# Mutating a minibinder against HypA, step by step

The target was the bacterial hydrogenase maturation factor HypA.

Target sequence: MAHEMSVAEAIAVTVLKSARGERAQKVETISLEIGELTFLNPEQVTFWLRELFKNSEASDAEISCKTVPAKVRCKVCDYEGPLEVKDDPLLHTTLPVFACPRCGRGGLEIVEGKDYVIRSIEILKDS

Starting binder sequence: RRVLIIFDLGDYLLLLERDDDGRVKLTIRDADGRPVWEAWVEADADEEELEAALLKKAKELAQ

Structure prediction before any mutation:
């Protein structure tokens, strides 16, 4: 909960600053992308955003969230693909696999899914 | 009138602004808010194509 609230606060500041910099009367839509590896709950982020936008230019904005799956790339070969996981029987849990499935080297880097972003907003201005 | 603001994280702010007579103004601003590129386009272009072209231009300017 506190993590989602802090993220929502940062998003709200950015949205309102950008809208006010453009002299918006109203924010119509807000499009967000939330990476799988942020472990954010999109419903909780949206809940806090609606609370933070009360009595603002964005109070009636439509908020959409797209979840971005984790994606990795091997630094050694051209492999790109999803982040694989495996069960750990000792911990009864699932762990990420960072060895490349094509070449076997440890060197996968995360290229998608580690961040949240504001993709776009749509505003209404006077002519 | 409606303005679509696309966030190109860290480098540019991208704006697609449709006026009342159907022309579209495309703007790229830097982190300080200064316009670094502008163009006018007639209204017959698909908005998704304009968004893609704007993103492509922003990547070219960032190189």
């Amino acid at each position: 909960m506190a993590h989602e609230m802090s993220v929502a606060e940062a998003i709200a500041v950015t949205v309102l600053k950008s809208a006010r910099g453009e002299r918006a009367q109203k924010v119509e839509t807000i499009s967000l992308e939330i990476g799988e590896l942020t472990f954010l709950n999109p419903e909780q982020v949206t809940f806090w955003l609606r609370e933070l936008f009360k009595n603002s230019e964005a109070s009636d904005a439509e908020i959409s969230c797209k979840t971005v799956p984790a994606k990795v790339r091997c630094k050694v070969c051209d492999y790109e693909g999803p982040l694989e996981v495996k069960d750990d029987p000792l911990l009864h849990t699932t762990l990420p696999v960072f060895a490349c499935p094509r070449c076997g080297r440890g060197g996968l880097e995360i290229v998608e899914g580690k961040d949240y972003v504001i993709r776009s907003i749509e505003i209404l201005k006077d002519s | 009138r409606r303005v679509l603001i696309i966030f190109d994280l860290g480098d540019y702010l991208l704006l697609l602004e449709r006026d009342d007579d159907g022309r579209v103004k495309l703007t790229i601003r830097d982190a300080d808010g200064r316009p670094v590129w502008e163009a006018w386009v007639e209204a017959d272009a698909d908005e998704e194509e304009l968004e893609a072209a704007l993103l492509k231009k922003a990547k070219e300017l960032a190189q």

All structures and outcomes here came from computation, not from measurement in an assay.

## Step 1: Arg1Ser + Leu54Ala

Predicted binding by the Arg1Ser + Leu54Ala variant resembled that of the starting design, which remained the baseline, the best design so far. In the binder's first strand, Ser1 kept the backbone hydrogen bond that arginine had made with target Lys125, a bond that needs no particular side chain. Binder position 54, in the helix, had no lasting target contact as either residue. Elsewhere, binder Ile5 lost its packing against target Glu22.

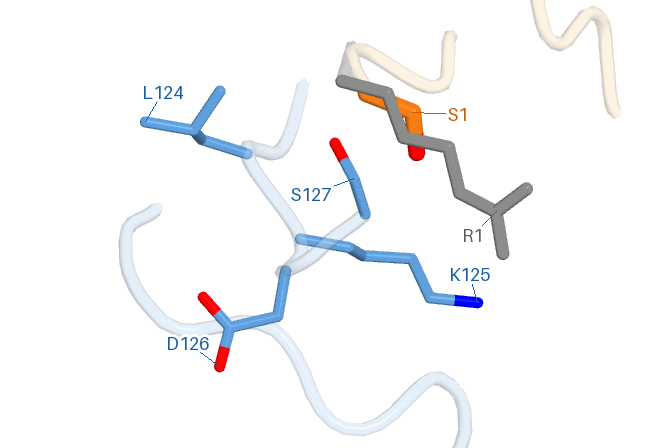
Arg1Ser beside target Lys125 and Ser127, with the old side chain in gray, the new one in orange and target residues in blue. Dashes in these pictures mark polar contacts in a single prediction; a bond that most other predictions lack is treated as absent in the text.

## Step 2: Ile5Val

The Ile5Val variant's predicted affinity for the target was maintained, and the baseline stood. Valine preserved this first-strand position's backbone hydrogen bond and packing with target Ile121, but no longer reached target Glu22. Both side chains are hydrophobic, beta-branched and well suited to strands, which probably made the exchange easy.

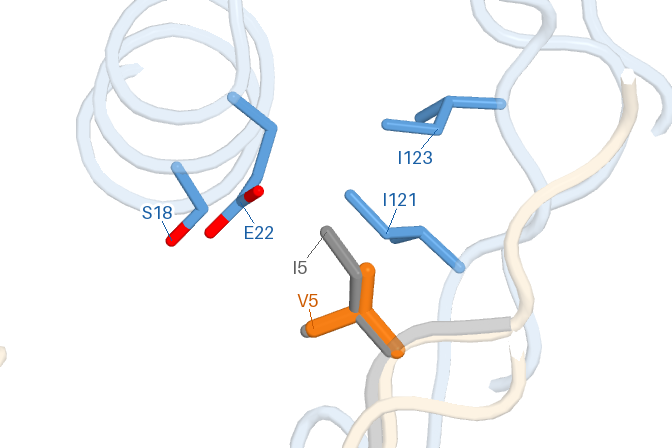
Ile5Val with target Ser18, Glu22, Ile121 and Ile123.

## Step 3: Arg1Leu + Phe7Ala

With Arg1Leu + Phe7Ala in place, modelled binding fell, and the pair was dropped. Both first-strand positions kept their backbone hydrogen bonds, but Ala7 lost the ring's packing against target Ser18, Ile118, Ser120 and Ile121. Binder Leu1 gained contacts with target Lys125 and Ser127, and binder Leu4 with target Ser120 and Glu122, while binder Arg2 lost its salt bridge to target Glu28. The missing ring was the likeliest cause, though Phe7Ala was not tested alone.

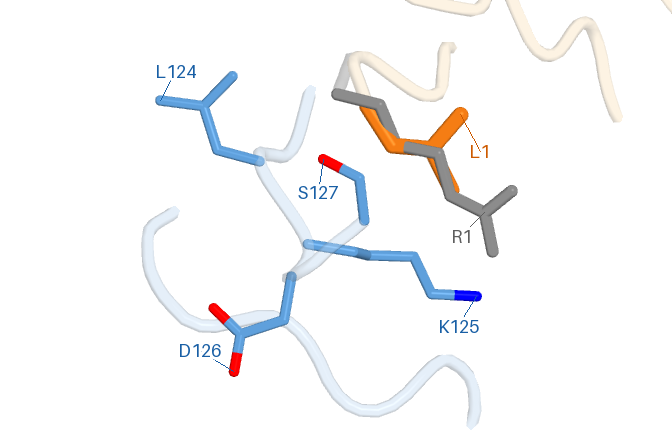
Arg1Leu with target residues Leu124 through Ser127.

## Step 4: Arg29Val

Computed binding by the Arg29Val variant was similar to that of the baseline, which was retained. Arginine in the binder's third strand had formed a salt bridge with target Glu22, whereas valine only grazed that residue. Binder Phe7 gained contact with target Thr14. The salt bridge therefore seemed dispensable.

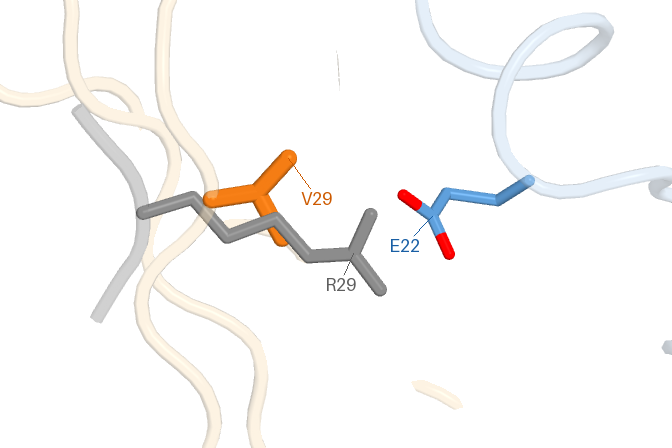
Arg29Val with target Glu22.

## Step 5: Ile5Glu

The Ile5Glu variant's expected affinity decreased, and the mutation was discarded. Isoleucine had rested against target Glu22 and Ile121, but the variant could not be placed reliably on the target, leaving its contacts unknown. A carboxylate would plausibly be unwelcome between a hydrophobic side chain and another acid.

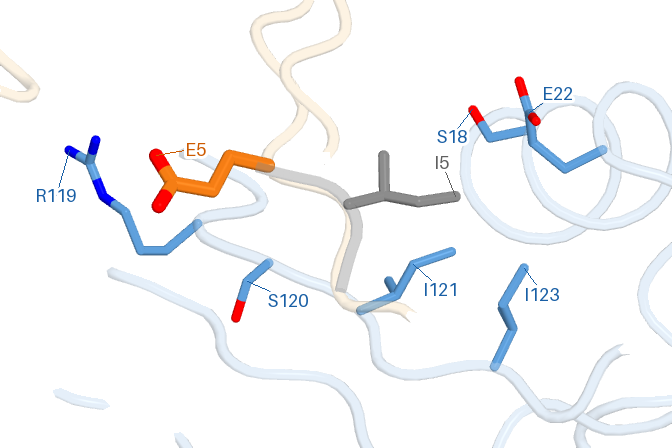
Ile5Glu with target Ser18, Glu22, Ile121 and Ile123.

## Step 6: Phe7Arg

With Phe7Arg in place, predicted binding fell, so phenylalanine stayed. Its ring had lain against both the target's helix, at Ser18, and its strand, at Ile118, Ser120 and Ile121. No dependable bound arrangement emerged with arginine, perhaps because burying a charge beside those isoleucines was too costly.

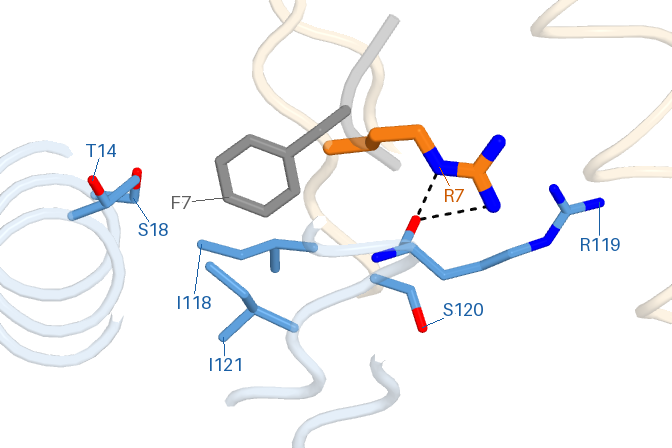
Phe7Arg with target Thr14, Ser18 and Ile118 through Ile121.

## Step 7: Arg1Ser

Predicted binding by the Arg1Ser variant surpassed that of the baseline, and it became the new baseline. The backbone hydrogen bond to target Lys125 persisted. Binder Leu4 gained packing against target Glu122, while binder Arg2 lost its salt bridge to target Glu28 and binder Ile5 its contact with target Glu22.

Removing a positive charge near the target's lysine may have helped. Since the same mutation brought no gain in step 1, Leu54Ala may have masked its benefit there.

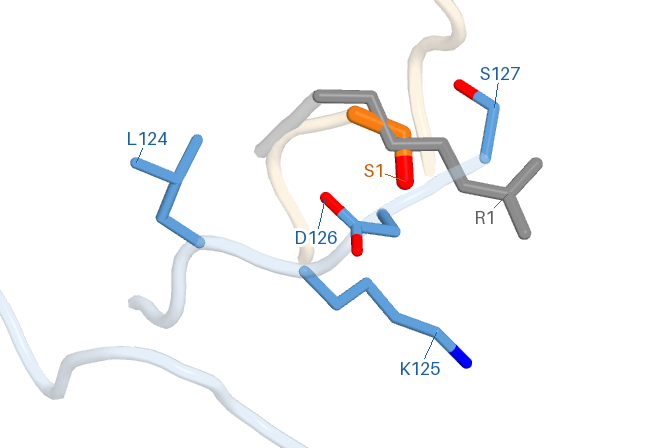
Arg1Ser with target residues Leu124 through Ser127.

## Step 8: Leu15Ile

The Leu15Ile variant's modelled affinity was maintained, and the baseline kept leucine. Either isomer, in the binder's second strand, leaned against target Glu22, suggesting some tolerance for hydrophobic shape. Binder Glu17 gained a salt bridge to target Lys125 and binder Ile5 regained target Glu22, while binder Leu4 parted from target Glu122.

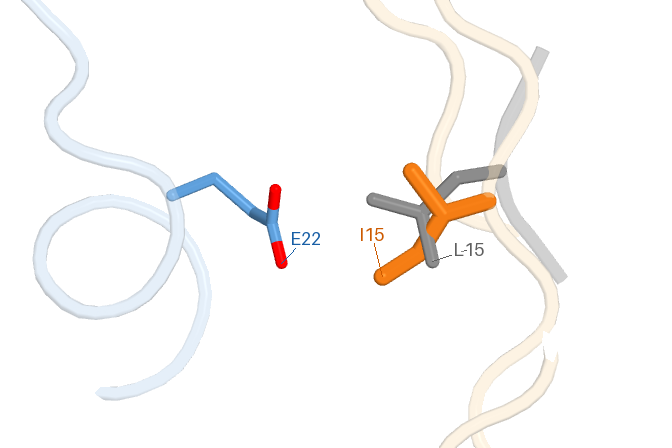
Leu15Ile with target Glu22.

## Step 9: Ser1Asn

With Ser1Asn in place, computed binding stayed level, and serine was retained. Asparagine, also small, polar and uncharged, made the same backbone hydrogen bond to target Lys125. Binder Arg2 recovered its salt bridge with target Glu28 and replaced binder Leu4 against target Glu122, without evident net benefit.

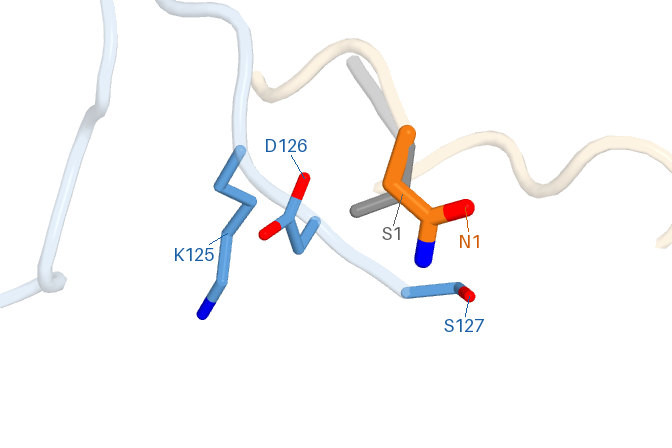
Ser1Asn with target Lys125, Asp126 and Ser127.

## Step 10: Ser1Tyr + Ile6Ser

Predicted binding by the Ser1Tyr + Ile6Ser variant trailed that of the baseline, and neither mutation was kept. Tyr1 held the backbone bond and added packing along target Lys125, Asp126 and Ser127, and binder Ile5 regained target Glu22. Binder position 6 only brushed target Arg119 and Ser120, before and after. Serine might have destabilized the first strand, but the two mutations' effects could not be separated.

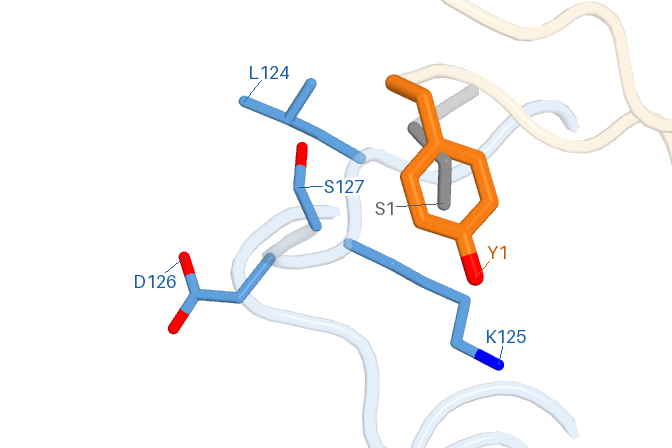
Ser1Tyr with target residues Leu124 through Ser127.

## Step 11: Ser1Trp + Ile5Leu

The Ser1Trp + Ile5Leu variant's computed affinity decreased, leaving the baseline unchanged. Both backbone bonds survived, Trp1 reached target Ser127, and Leu5 touched target Glu22 and Ile123 as well as Ile121. However, binder Leu4 and Leu15 lost their packing against target Glu122 and Glu22, respectively. Either mutation could have gained its contacts at its neighbors' expense.

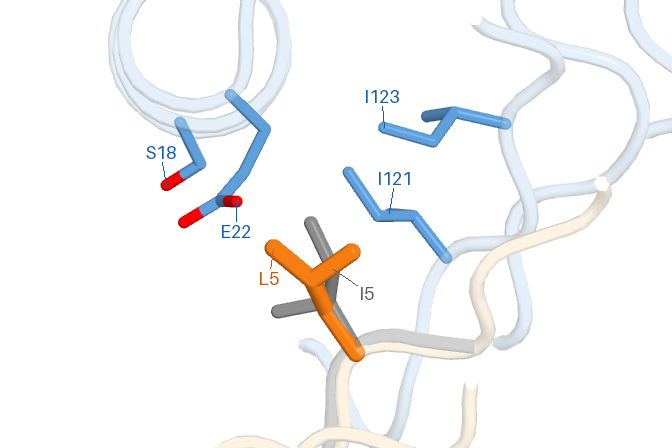
Ile5Leu with target Ser18, Glu22, Ile121 and Ile123.

## Step 12: Leu13Met

With Leu13Met in place, predicted binding held steady, and the mutation was not adopted. Leucine in the second strand had skimmed target Ser18, and methionine lightly touched both that residue and target Glu22. Binder Leu4 lost contact with target Glu122. One hydrophobic side chain apparently served as well as the other.

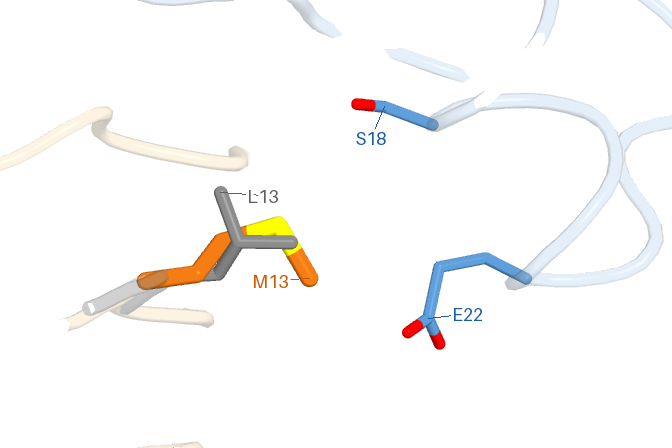
Leu13Met with target Ser18 and Glu22.

## Step 13: Ile5Tyr

Modelled binding by the Ile5Tyr variant lagged far behind that of the baseline, so isoleucine stayed. It had supplied packing and a backbone hydrogen bond at target Ile121, whereas tyrosine yielded no trustworthy complex. Given that valine was tolerated, the large ring probably did not fit and may have disrupted the pairing of binder and target strands.

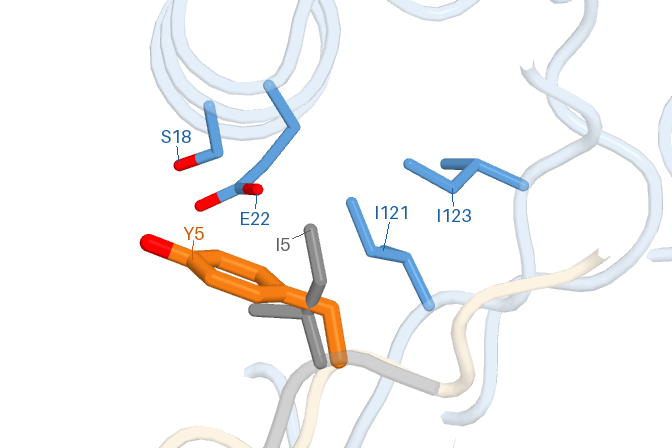
Ile5Tyr with target Ser18, Glu22, Ile121 and Ile123.

## Step 14: Phe7Tyr + Asp19Pro

The Phe7Tyr + Asp19Pro variant's expected affinity was maintained, and the baseline stood. Tyr7 preserved phenylalanine's contacts, adding packing against target Thr14 and a hydrogen bond to target Ser18. Binder position 19, in the second strand, made no persistent target contact in either form. The site appeared to accept either ring, although proline could have hidden a contribution from the hydroxyl.

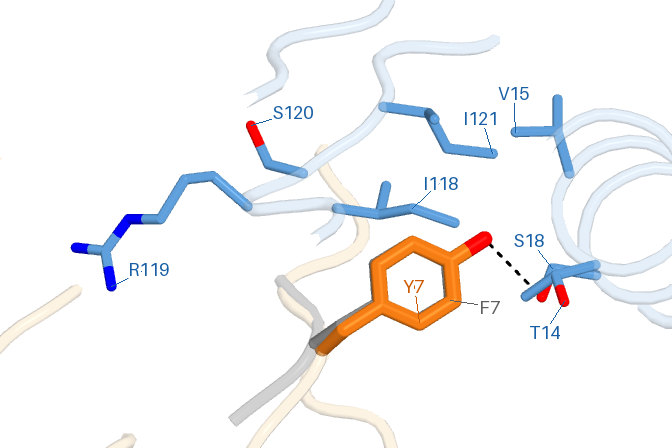
Phe7Tyr with target Thr14, Val15, Ser18 and Ile118 through Ile121.

## Step 15: Arg29Glu

With Arg29Glu in place, predicted binding rose, and the mutation joined Arg1Ser in the baseline. A salt bridge with target Glu22 gave way to two neighboring negative charges, which by itself would not explain a gain. Elsewhere, binder Arg2 recovered its salt bridge to target Glu28, and binder Ile5 added packing against target Glu22 and Ile123. The benefit may thus have been indirect, through better seating of the first strand.

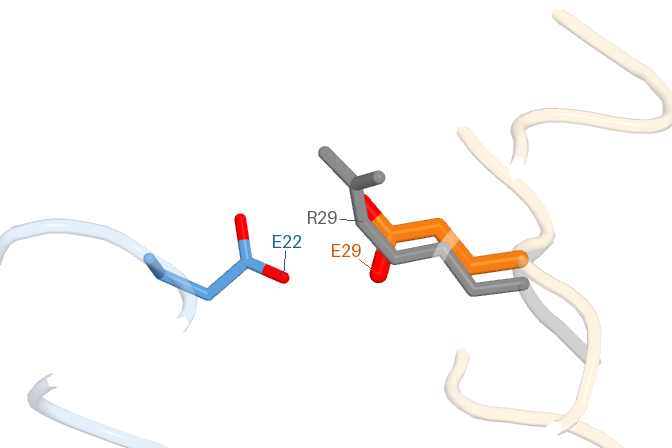
Arg29Glu with target Glu22.

## Step 16: Asp11Gly + Glu47Arg

Computed binding by the Asp11Gly + Glu47Arg variant resembled that of the baseline, and the pair was set aside. In the binder's helix, Arg47 turned a like-charge encounter with target Glu122 into a salt bridge. Second-strand position 11 had no stable target contact either way. Salt bridges often yield little because both partners must shed water, which may have applied here.

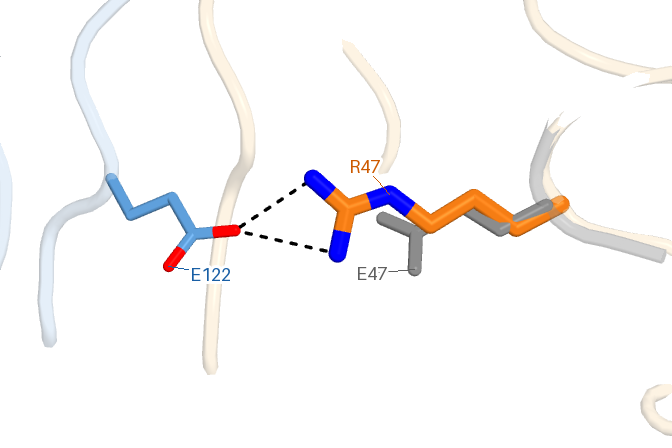
Glu47Arg with target Glu122.

## Step 17: Leu9Pro + Asp19Glu

The Leu9Pro + Asp19Glu variant's predicted affinity increased, and both mutations entered the baseline. Leu9, in a binder loop, had only glanced off target Val117 in the preceding baseline. Pro9 had no consistent target contact, nor did either acid at binder position 19. The contacts did not explain the gain. Proline might have stiffened the loop, but neither mutation was tested alone.

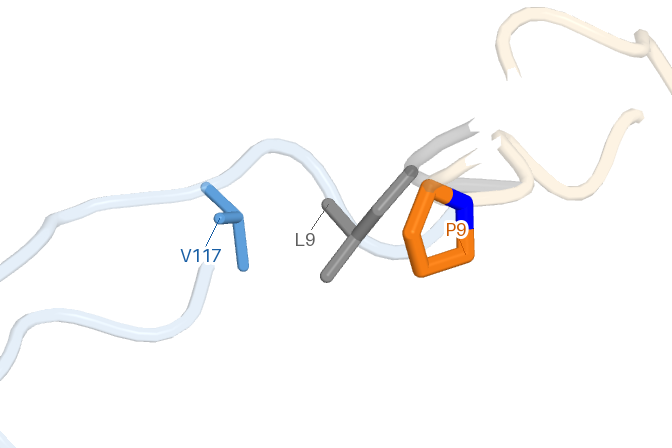
Leu9Pro with target Val117.

## Step 18: Leu15Arg

With Leu15Arg in place, modelled binding fell, and leucine was kept. Arginine exchanged packing against target Glu22 for a salbridge with it, but also brought its charge near target Lys125. Binder Ile5 lost contact with target Ile123, binder Phe7 lost target Ser18, and binder Glu29 no longer lay near target Glu22. Repulsion and loosened packing probably outweighed the new ion pair.

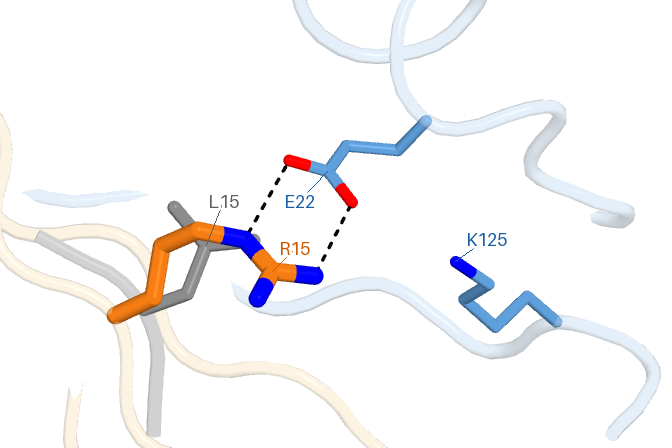
Leu15Arg with target Glu22 and Lys125.

## Step 19: Leu13Gln

Predicted binding by the Leu13Gln variant trailed that of the baseline, and the mutation was rejected. Glutamine formed a hydrogen bond to target Ser18, where leucine had made only faint contact with target Ser18 and Glu22. Because methionine was tolerated here, hydrophobic character seemed to matter more than an added polar bond.

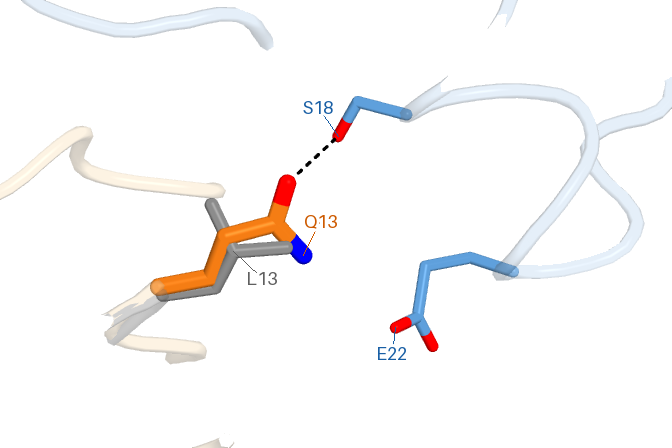
Leu13Gln with target Ser18 and Glu22.

## The final design

The best design was the baseline from step 17, carrying Arg1Ser + Leu9Pro + Asp19Glu + Arg29Glu. Its predicted binding was far better than that of the starting design, and its interface was modelled with confidence.

Final binder sequence: SRVLIIFDPGDYLLLLEREDDGRVKLTIEDADGRPVWEAWVEADADEEELEAALLKKAKELAQ

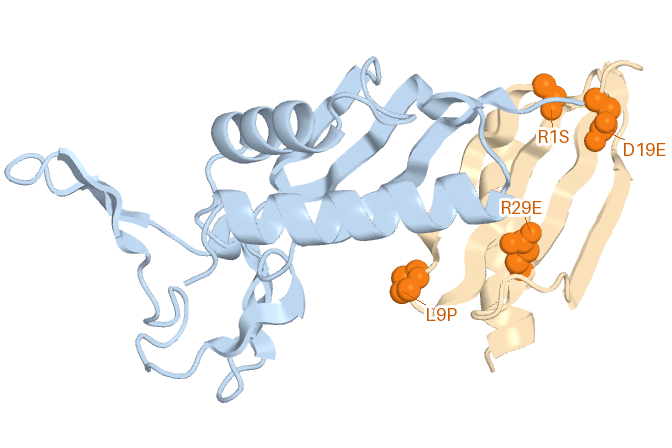
The whole final complex, with the target in pale blue, the binder in pale orange and side chains that differ from the start as orange spheres.

## What HypA wants from a binder

The predictions favored a binder strand paired with the target's strand, through backbone hydrogen bonds from binder positions 1, 3, 5 and 7 to target Lys125, Ile123, Ile121 and Arg119, respectively. Binder Val3 added packing against target Ile123 and Lys125, and binder Arg2 a salt bridge to target Glu28.

On the binder, they favored a small, uncharged polar residue at position 1, isoleucine or valine at 5, and an aromatic ring at 7 spanning the target's helix and strand. Positions 13 and 15, facing the target's helix, preferred hydrophobic side chains. Glutamate at 29 and the combination of Pro9 with Glu19 were also favored, for reasons their own contacts did not reveal.

The predictions argued against glutamate or tyrosine at binder position 5, arginine at 7 or 15, and glutamine at 13. Large hydrophobic residues at position 1 appeared only in unfavorable pairs, so their own effect remained uncertain. Overall, preserving strand pairing and snug hydrophobic packing was a better guide to predicted binding than adding salt bridges or hydrogen bonds.